Side-chain swaps in an antibody against a DUF4351 protein

The target is a DUF4351 domain-containing protein from Nostocales, possibly just one domain of it: MQIVTSWMQKGEKQGELKLLMRLLNRRLGEISPQLMGRIENLSTPELENLGEALLDFSSVADLEAWFENLS

The starting binder is an antibody Fv with these heavy and light chains: VH: QVQLVQSGAEVKKPGASVKVSCKASGYTSKFHTDHWVRQAPGQGLEWMGRIKGRNGETKYAPRLQDRVTMTRDTSTSTVYMELSSLRSEDTAVYYCARSVTPEEDYWGQGTTVTVSS VL: DVVMTQSPLSLPVTLGQPASISCKSSQSLVEENRPTLLNWFQQRPGQSPRRLIYEVSNRVSGVPDRFSGSGSGTDFTLKISRVEAEDVGVYYCMQRLGGLGTFGQGTRLEIK

This is the structural model for those sequences.
Amino acid sequence: MQIVTSWMQKGEKQGELKLLMRLLNRRLGEISPQLMGRIENLSTPELENLGEALLDFSSVADLEAWFENLS
Amino acid sequence: QVQLVQSGAEVKKPGASVKVSCKASGYTSKFHTDHWVRQAPGQGLEWMGRIKGRNGETKYAPRLQDRVTMTRDTSTSTVYMELSSLRSEDTAVYYCARSVTPEEDYWGQGTTVTVSS
Amino acid sequence: DVVMTQSPLSLPVTLGQPASISCKSSQSLVEENRPTLLNWFQQRPGQSPRRLIYEVSNRVSGVPDRFSGSGSGTDFTLKISRVEAEDVGVYYCMQRLGGLGTFGQGTRLEIK
């Protein structure tokens, strides 16, 4: 029961991460390995927030600002 | 370059309220957080709370949450901190600070608020 | 509430000598898969504070390399390898766990 739910949540996160990385690469170009690692460590709600925020990004500096201001 | 300019000094009686403004000039990313920090005479820094630039979401220090309100006006690039039910212990210099990236952190000049009977 | 405790509170130092400031938190600042949000600020006499160190050990651009930060969990240290006259002021650690902030009491650095 808990294991089945966990697997569905992992699949959802990985699908969201894959799409998000494609969108970010198209919007901002190549993302540094450090920033990619930080994106991969986000929770699902945070990935979804990032997906909405990227529509307003003009540069990698906005991604860095978004990270600084998560809390 | 970015500057944060705060409103002028205030003298208040106990029980009153004060509202300090902080106007940002120059461009910063809308993905910023504005903090308020105060410093009583001869004392250290106390974090009061923050407001997010993008959506106005606030978080306040638990000791102050019943008396502090932070708001913003995006059209004038101004953030406000209002502290109610003032006590003599609220006498302090009040700073606004804008955090954009860890490398991009701006502070206002400070606003002296004096609470005396 | 996370309490941040600094020691010493007063730190007289001879010019050119090292200085070390301790900061301890009442609970671990570690968040899984997240950087530890421990900052160091400097406040020179009569000035607004400025950030020196973020995420435990990263110097802000323009901060001299004689400043270094270290630590983990609950124990953190700011070091100045060779104190200069412009280093006089008060130093604060500050944590941001869970989106709330807390400063330490401050350490006043003076040249003796």
């Amino acid at each position: 029961m808990q294991i089945v739910t966990s697997w569905m949540q992992k699949g959802e996160k990985q699908g969201e991460l894959k799409l998000l990385m494609r969108l970010l690469n198209r919007r901002l170009g190549e993302i540094s390995p450090q920033l990619m690692g930080r994106i991969e460590n986000l929770s699902t709600p945070e990935l979804e927030n990032l997906g909405e925020a990227l529509l307003d990004f003009s540069s990698v500096a906005d991604l860095e600002a978004w990270f600084e201001n998560l809390s | 370059q970015v500057q944060l300019v705060q409103s002028g000094a205030e003298v208040k009686k106990p029980g009153a309220s004060v509202k300090v403004s902080c106007k940002a000039s120059g461009y910063t990313s809308k993905f910023h957080t504005d903090h308020w920090v105060r410093q009583a005479p001869g004392q250290g820094l106390e974090w009061m709370g923050r407001i997010k630039g993008r959506n106005g979401e606030t978080k306040y220090a638990p000791r102050l949450q019943d008396r502090v309100t932070m708001t913003r006006d995006t059209s004038t690039s101004t953030v406000y901190m209002e502290l109610s039910s003032l006590r003599s212990e609220d006498t302090a210099v009040y700073y606004c600070a804008r955090s954009v990236t860890p490398e991009e952190d701006y502070w206002g000049q400070g606003t002296t608020v004096t609470v005396s009977s | 509430d996370v309490v941040m405790t600094q020691s010493p509170l007063s730190l007289p130092v001879t010019l050119g000598q090292p200085a070390s400031i301790s900061c301890k938190s009442s609970q671990s600042l570690v968040e899984e898969n997240r950087p530890t949000l421990l900052n160091w600020f400097q406040q020179r006499p009569g000035q607004s504070p400025r950030r020196l160190i973020y995420e435990v050990s990263n110097r802000v651009s323009g901060v001299p390399d004689r400043f270094s930060g270290s630590g983990s969990g609950t124990d953190f240290t700011l070091k100045i390898s060779r104190v200069e006259a412009e280093d006089v002021g008060v130093y604060y650690c500050m944590q941001r766990l869970g989106g709330l902030g807390t400063f330490g009491q401050g350490t006043r650095l003076e040249i003796k």

Numbering runs sequentially along each chain, without an antibody numbering scheme, and binder residues are marked heavy or light. All structures and outcomes here are computed predictions, and none comes from an experiment.

The site is mostly helical, spanning target N41 to N69 and ending in a short tail, L70 and S71. It is rich in acidic residues, including target E46, D56, D62 and E68. The binder's three heavy-chain CDR loops make most of the starting contacts, while the first light-chain loop reaches target N41 and E46. Each variant is built on the current lead, the best design so far, and compared with it.

What happens to predicted affinity when light G99L is introduced? It holds steady. Glycine at this CDR-L3 position only grazes target S71, and the larger leucine does no more. Elsewhere, light R96 gains a salt bridge to target E68 while heavy R54 loses one to target D56. The starting design remains the current lead.

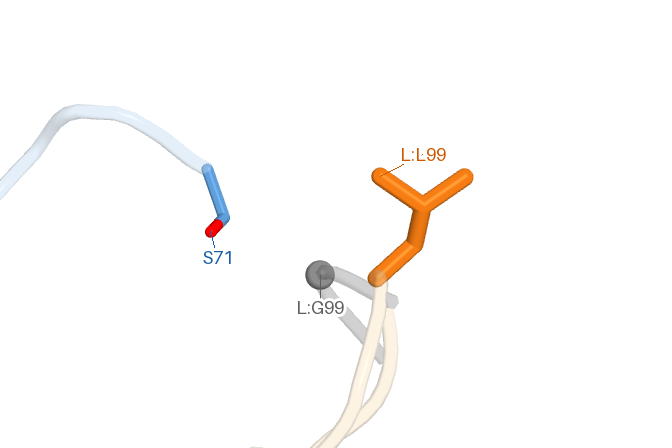
Light G99L beside target S71, with the old side chain gray, the new one orange and the target blue, as in all the close-ups. Dashes in these pictures mark polar contacts in a single prediction; the text follows the consensus of the predictions, so the two can differ.

True or false: heavy S29D would outperform the current lead in modelled binding. False, the two roughly tie, and the swap is dropped. The CDR-H1 serine hydrogen-bonds to target D62, whereas aspartate finds no lasting contact. Neighboring heavy K30 trades its salt bridge with target D56 for one with D62 and adds hydrogen bonds to target S58 and the D56 backbone, which may compensate. Heavy F31 also loses contact with target D56.

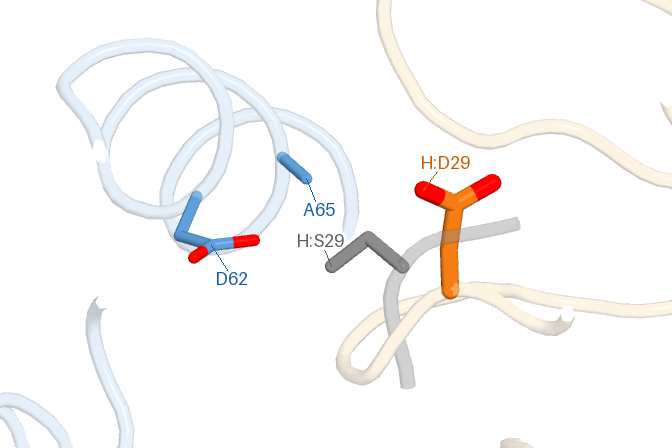
Heavy S29D with target D62 and A65.

Does heavy R50Q tend to improve or spoil predicted binding? It seems to do neither, so arginine stays. Glutamine keeps this CDR-H2 position's hydrogen bond to the backbone of target S71, and heavy K52 picks up a bond to that backbone too. The positive charge at heavy position 50 appears dispensable.

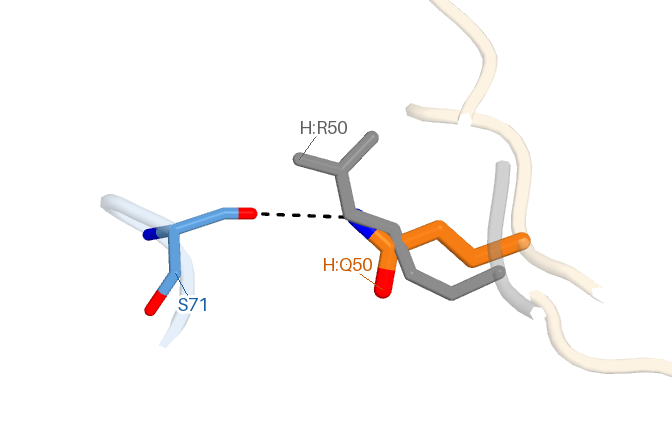
Heavy R50Q with target S71.

Would heavy S99D be expected to bind less well than the current lead? No, about as well, and it is not kept. This CDR-H3 serine only brushes target E68 and N69. Aspartate rests against target E68 but brings two negative charges together, so the extra contact and the repulsion may cancel.

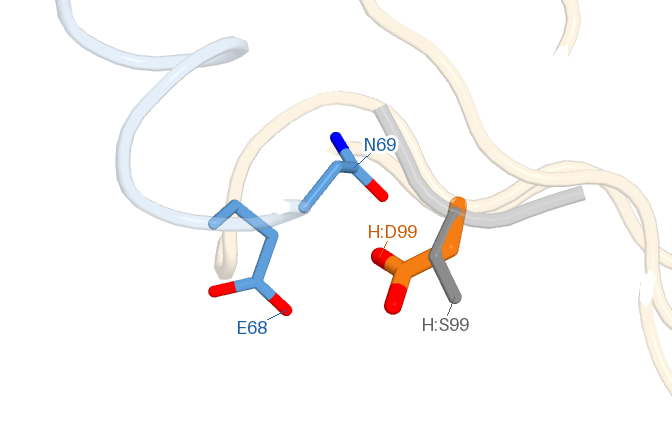
Heavy S99D with target E68 and N69.

How does predicted affinity respond to heavy R54Y? It rises. The CDR-H2 arginine lies against target A53 and forms a salt bridge with D56. Tyrosine lies against both and hydrogen-bonds to target D56, although heavy T101 loses contact with target E64 and A65. A flat ring with a polar tip may cover this helix face better than a flexible charged chain does. This variant becomes the current lead.

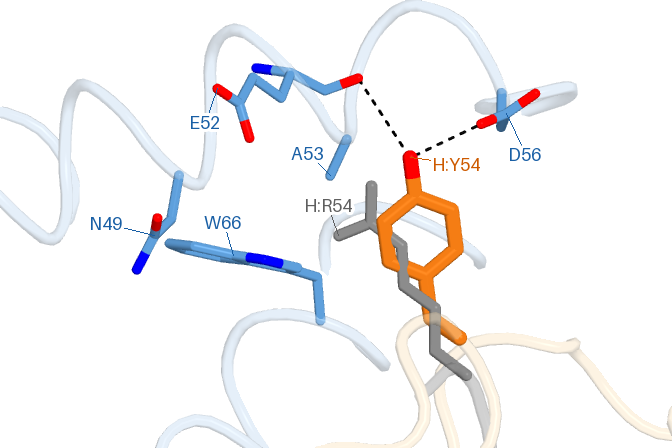
Heavy R54Y with target N49, E52, A53, D56 and W66.

True or false: heavy T58I would beat the current lead in predicted binding. False, they come out about level. Neither threonine nor isoleucine makes a lasting target contact from this part of CDR-H2. Heavy K52 gains a hydrogen bond to the backbone of target N69, without evident benefit, and threonine stays.

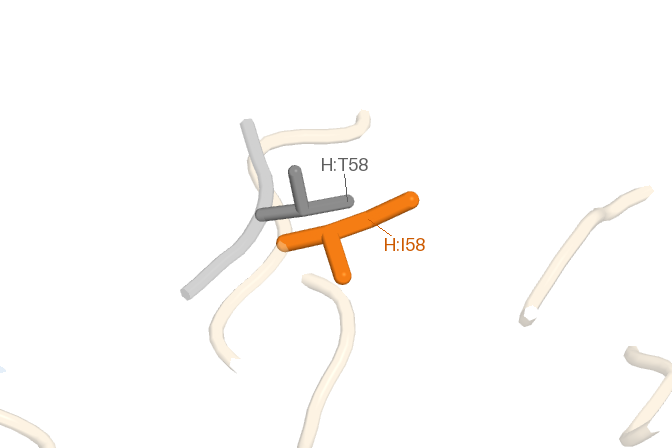
Heavy T58I, with no target residue close enough to draw.

Is heavy R50Y predicted to improve binding or spoil it? It tends to spoil it, and the swap is set aside. Tyrosine loses the hydrogen bond to the backbone of target S71 and hardly reaches that residue, though heavy K52 gains a bond to the target N69 backbone. Since arginine and glutamine both bond to target S71 and fare alike, that loss is a plausible cause.

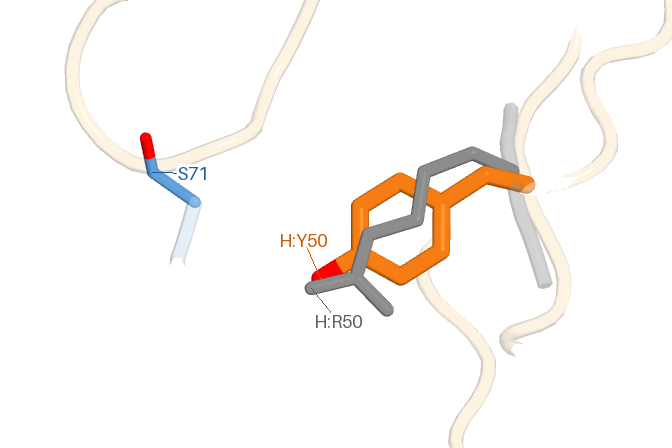
Heavy R50Y with target S71.

Would light G101A bind less well than the current lead in the model? No, about as well. This CDR-L3 position has no stable contact with the target, with or without the added methyl group. The current lead is unchanged.

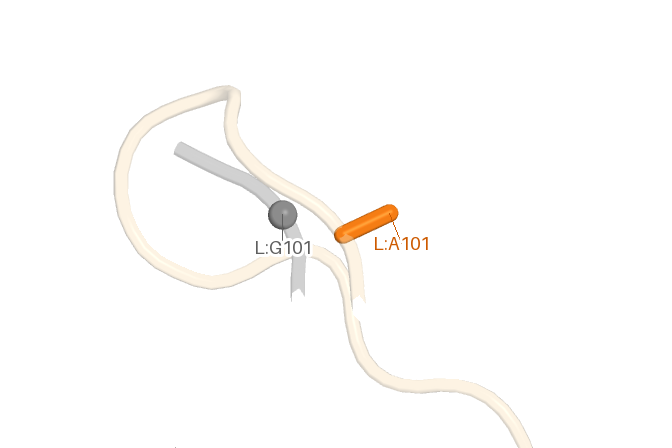
Light G101A, with no target residue near enough to show.

What does heavy K52E do to predicted affinity? It falls sharply, so lysine stays. This CDR-H2 lysine donates a hydrogen bond to the backbone of target L70. With glutamate, the model cannot place the binder reliably, so there are no new contacts to read. A likely explanation is that glutamate cannot donate that bond and adds negative charge facing an acidic site.

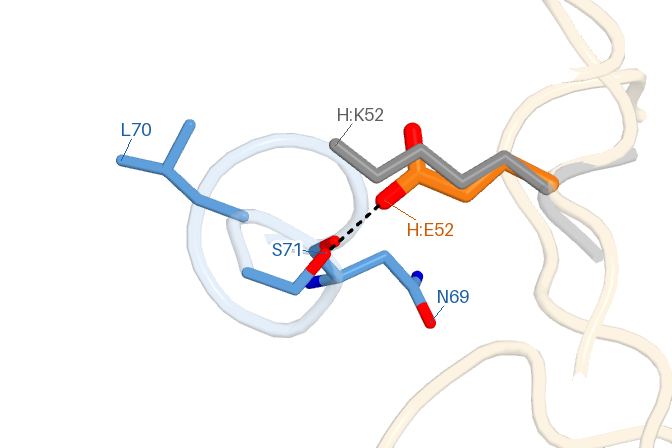
Heavy K52E with target N69, L70 and S71.

True or false: heavy F31N would outdo the current lead in computed binding. False, it does far worse and is discarded. The CDR-H1 phenylalanine nestles among target A53, D56, F57, D62, A65 and W66, with a backbone hydrogen bond to target N69. The asparagine variant yields no trustworthy bound arrangement, probably because a small polar amide cannot replace a ring in this largely hydrophobic pocket.

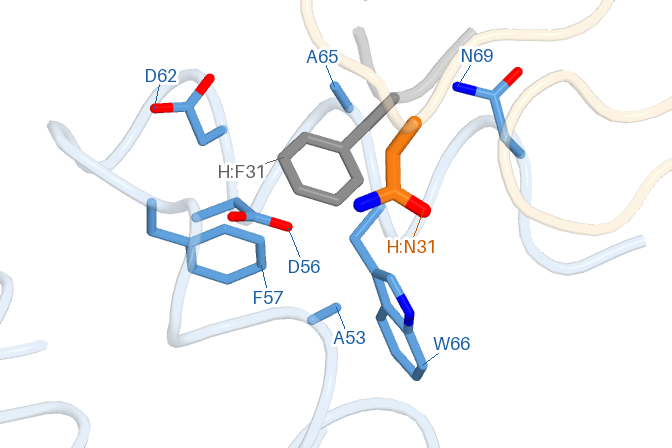
Heavy F31N with target A53, D56, F57, D62, A65, W66 and N69.

Do heavy V100I and heavy P102H together tend to help or harm predicted binding? They harm it, and neither is kept. In CDR-H3, isoleucine preserves valine's backbone hydrogen bond to target N69. Histidine sits against target E68 as proline does and adds a hydrogen bond to it. These contacts do not explain the decline, and neither swap can be blamed individually.

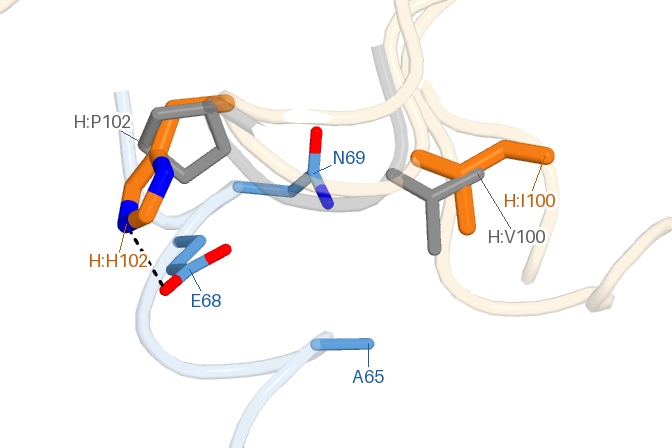
Heavy V100I and heavy P102H with target A65, E68 and N69.

Would heavy F31I be predicted to bind less well than the current lead? Yes, far less well. Isoleucine still touches target F57, D62, A65 and W66, but loses target A53, D56 and the backbone hydrogen bond to N69. Taken with the asparagine result, this suggests that the pocket needs the ring's size and shape as well as its hydrophobicity. Phenylalanine stays.

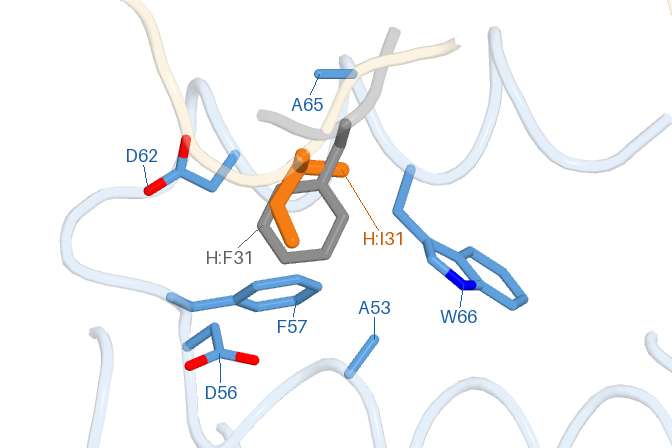
Heavy F31I with target A53, D56, F57, D62, A65 and W66.

What happens to modelled affinity with light R96Y? It stays about the same, and the swap is not adopted. In the current lead, this CDR-L3 arginine leans on target S71 and hydrogen-bonds to its backbone. Tyrosine keeps the contact without the bond, while heavy K52 gains a hydrogen bond to the target N69 backbone.

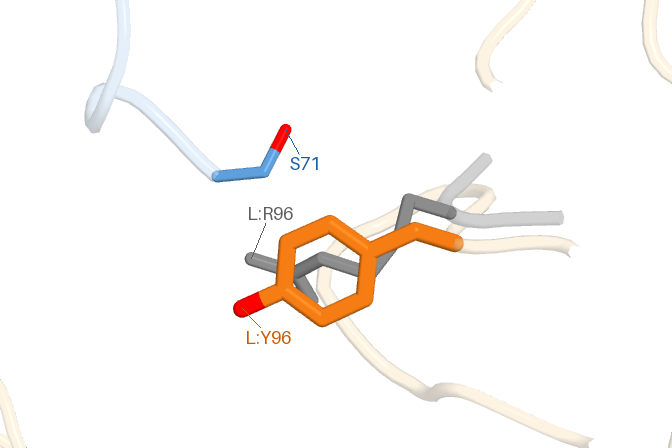
Light R96Y with target S71.

True or false: heavy T33A with light L37N would outperform the current lead in predicted binding. True, and both swaps are carried forward. In CDR-H1, threonine's backbone and side-chain hydrogen bonds to target N69 give way to simple packing by alanine. In CDR-L1, leucine skims target S71, while asparagine has no lasting contact. Meanwhile, heavy S99 gains a backbone hydrogen bond to target N69, and light R96 gains a salt bridge to target E68. The neighboring loops may settle more favorably, but neither swap can take the credit alone.

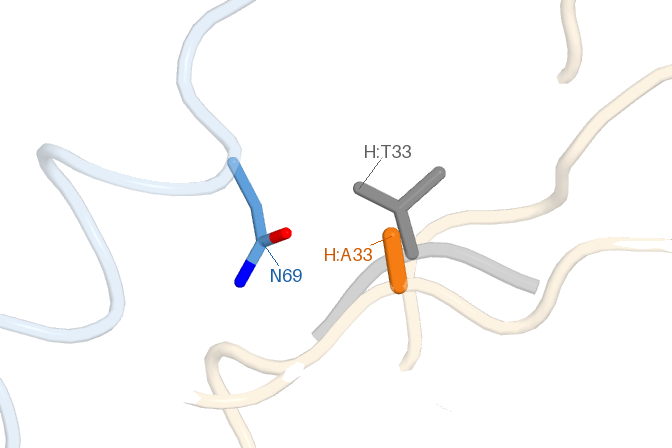
Heavy T33A with target N69.

Does heavy S99H tend to strengthen or weaken predicted binding? It strengthens it, making this variant the current lead. Histidine gives up serine's side-chain hydrogen bond to target N69 but keeps the backbone one, and it both presses against and hydrogen-bonds to target E68. Unlike the aspartate tried on an earlier lead, it reaches that glutamate without a negative charge, which may explain the difference. Elsewhere, heavy Y54 gains contact with target D56 and a hydrogen bond to the target E52 backbone. Light R96 exchanges its salt bridge to target E68 for a hydrogen bond to the target S71 backbone.

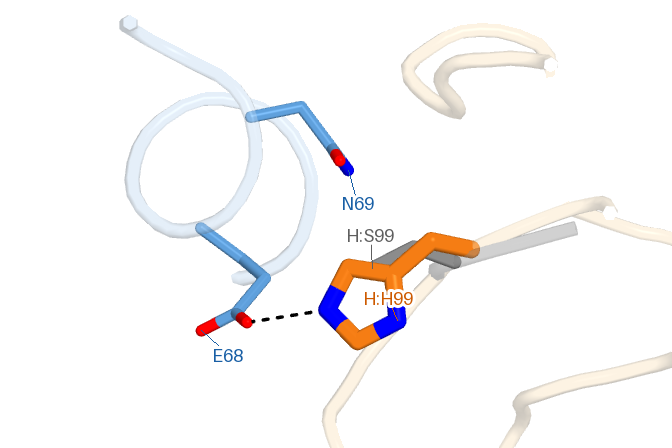
Heavy S99H with target E68 and N69.

Would light R96H be expected to bind less well than the current lead? No, about as well, and arginine stays. Histidine loses the hydrogen bond to the target S71 backbone and makes no stable contact in its place. As with tyrosine here, that bond seems to matter little.

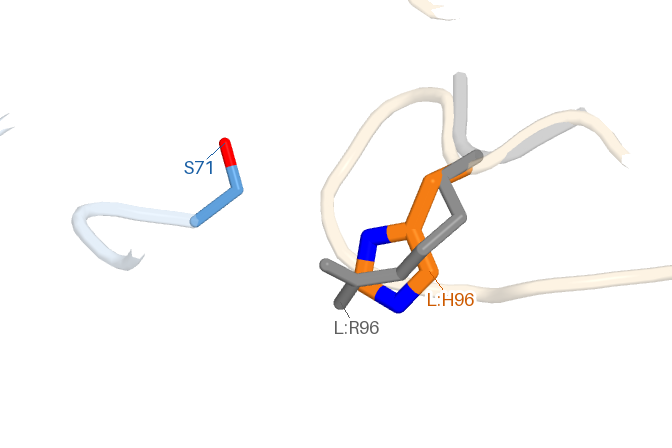
Light R96H with target S71.

The best design overall carries heavy T33A, heavy R54Y, heavy S99H and light L37N, and is predicted to bind far better than the start, with a confidently modelled interface. Its sequence is: VH: QVQLVQSGAEVKKPGASVKVSCKASGYTSKFHADHWVRQAPGQGLEWMGRIKGYNGETKYAPRLQDRVTMTRDTSTSTVYMELSSLRSEDTAVYYCARHVTPEEDYWGQGTTVTVSS VL: DVVMTQSPLSLPVTLGQPASISCKSSQSLVEENRPTNLNWFQQRPGQSPRRLIYEVSNRVSGVPDRFSGSGSGTDFTLKISRVEAEDVGVYYCMQRLGGLGTFGQGTRLEIK

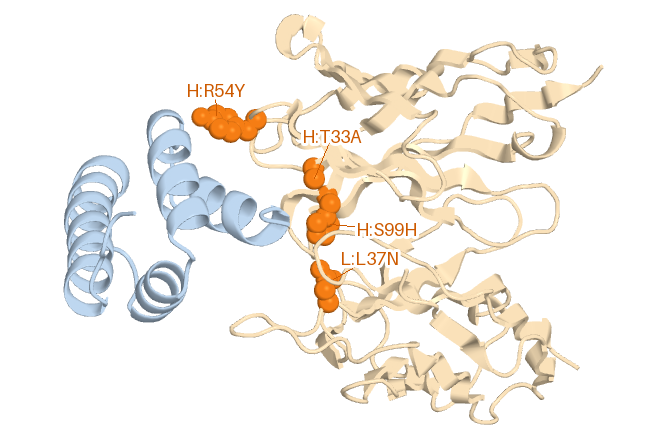
The whole final complex, with the target pale blue, the binder pale orange and the side chains that differ from the start as orange spheres.

Against this target, the predictions favor an interface carried by the heavy chain. They want phenylalanine at heavy 31, in the pocket by target F57 and W66, and lysine at heavy 52, bonding to the target L70 backbone. Heavy 50 suits a hydrogen-bond donor that reaches the target S71 backbone, either arginine or glutamine. Rings that can both pack and hydrogen-bond are favored beside the acidic residues: tyrosine at heavy 54 for target D56, and histidine at heavy 99 for target E68. Alanine at heavy 33 and asparagine at light 37 are supported only as a pair.

The predictions argue against asparagine or isoleucine at heavy 31, glutamate at heavy 52, tyrosine at heavy 50, and heavy V100I combined with heavy P102H. They are largely indifferent to the swaps tried at heavy 29 and 58 and at light 96, 99 and 101.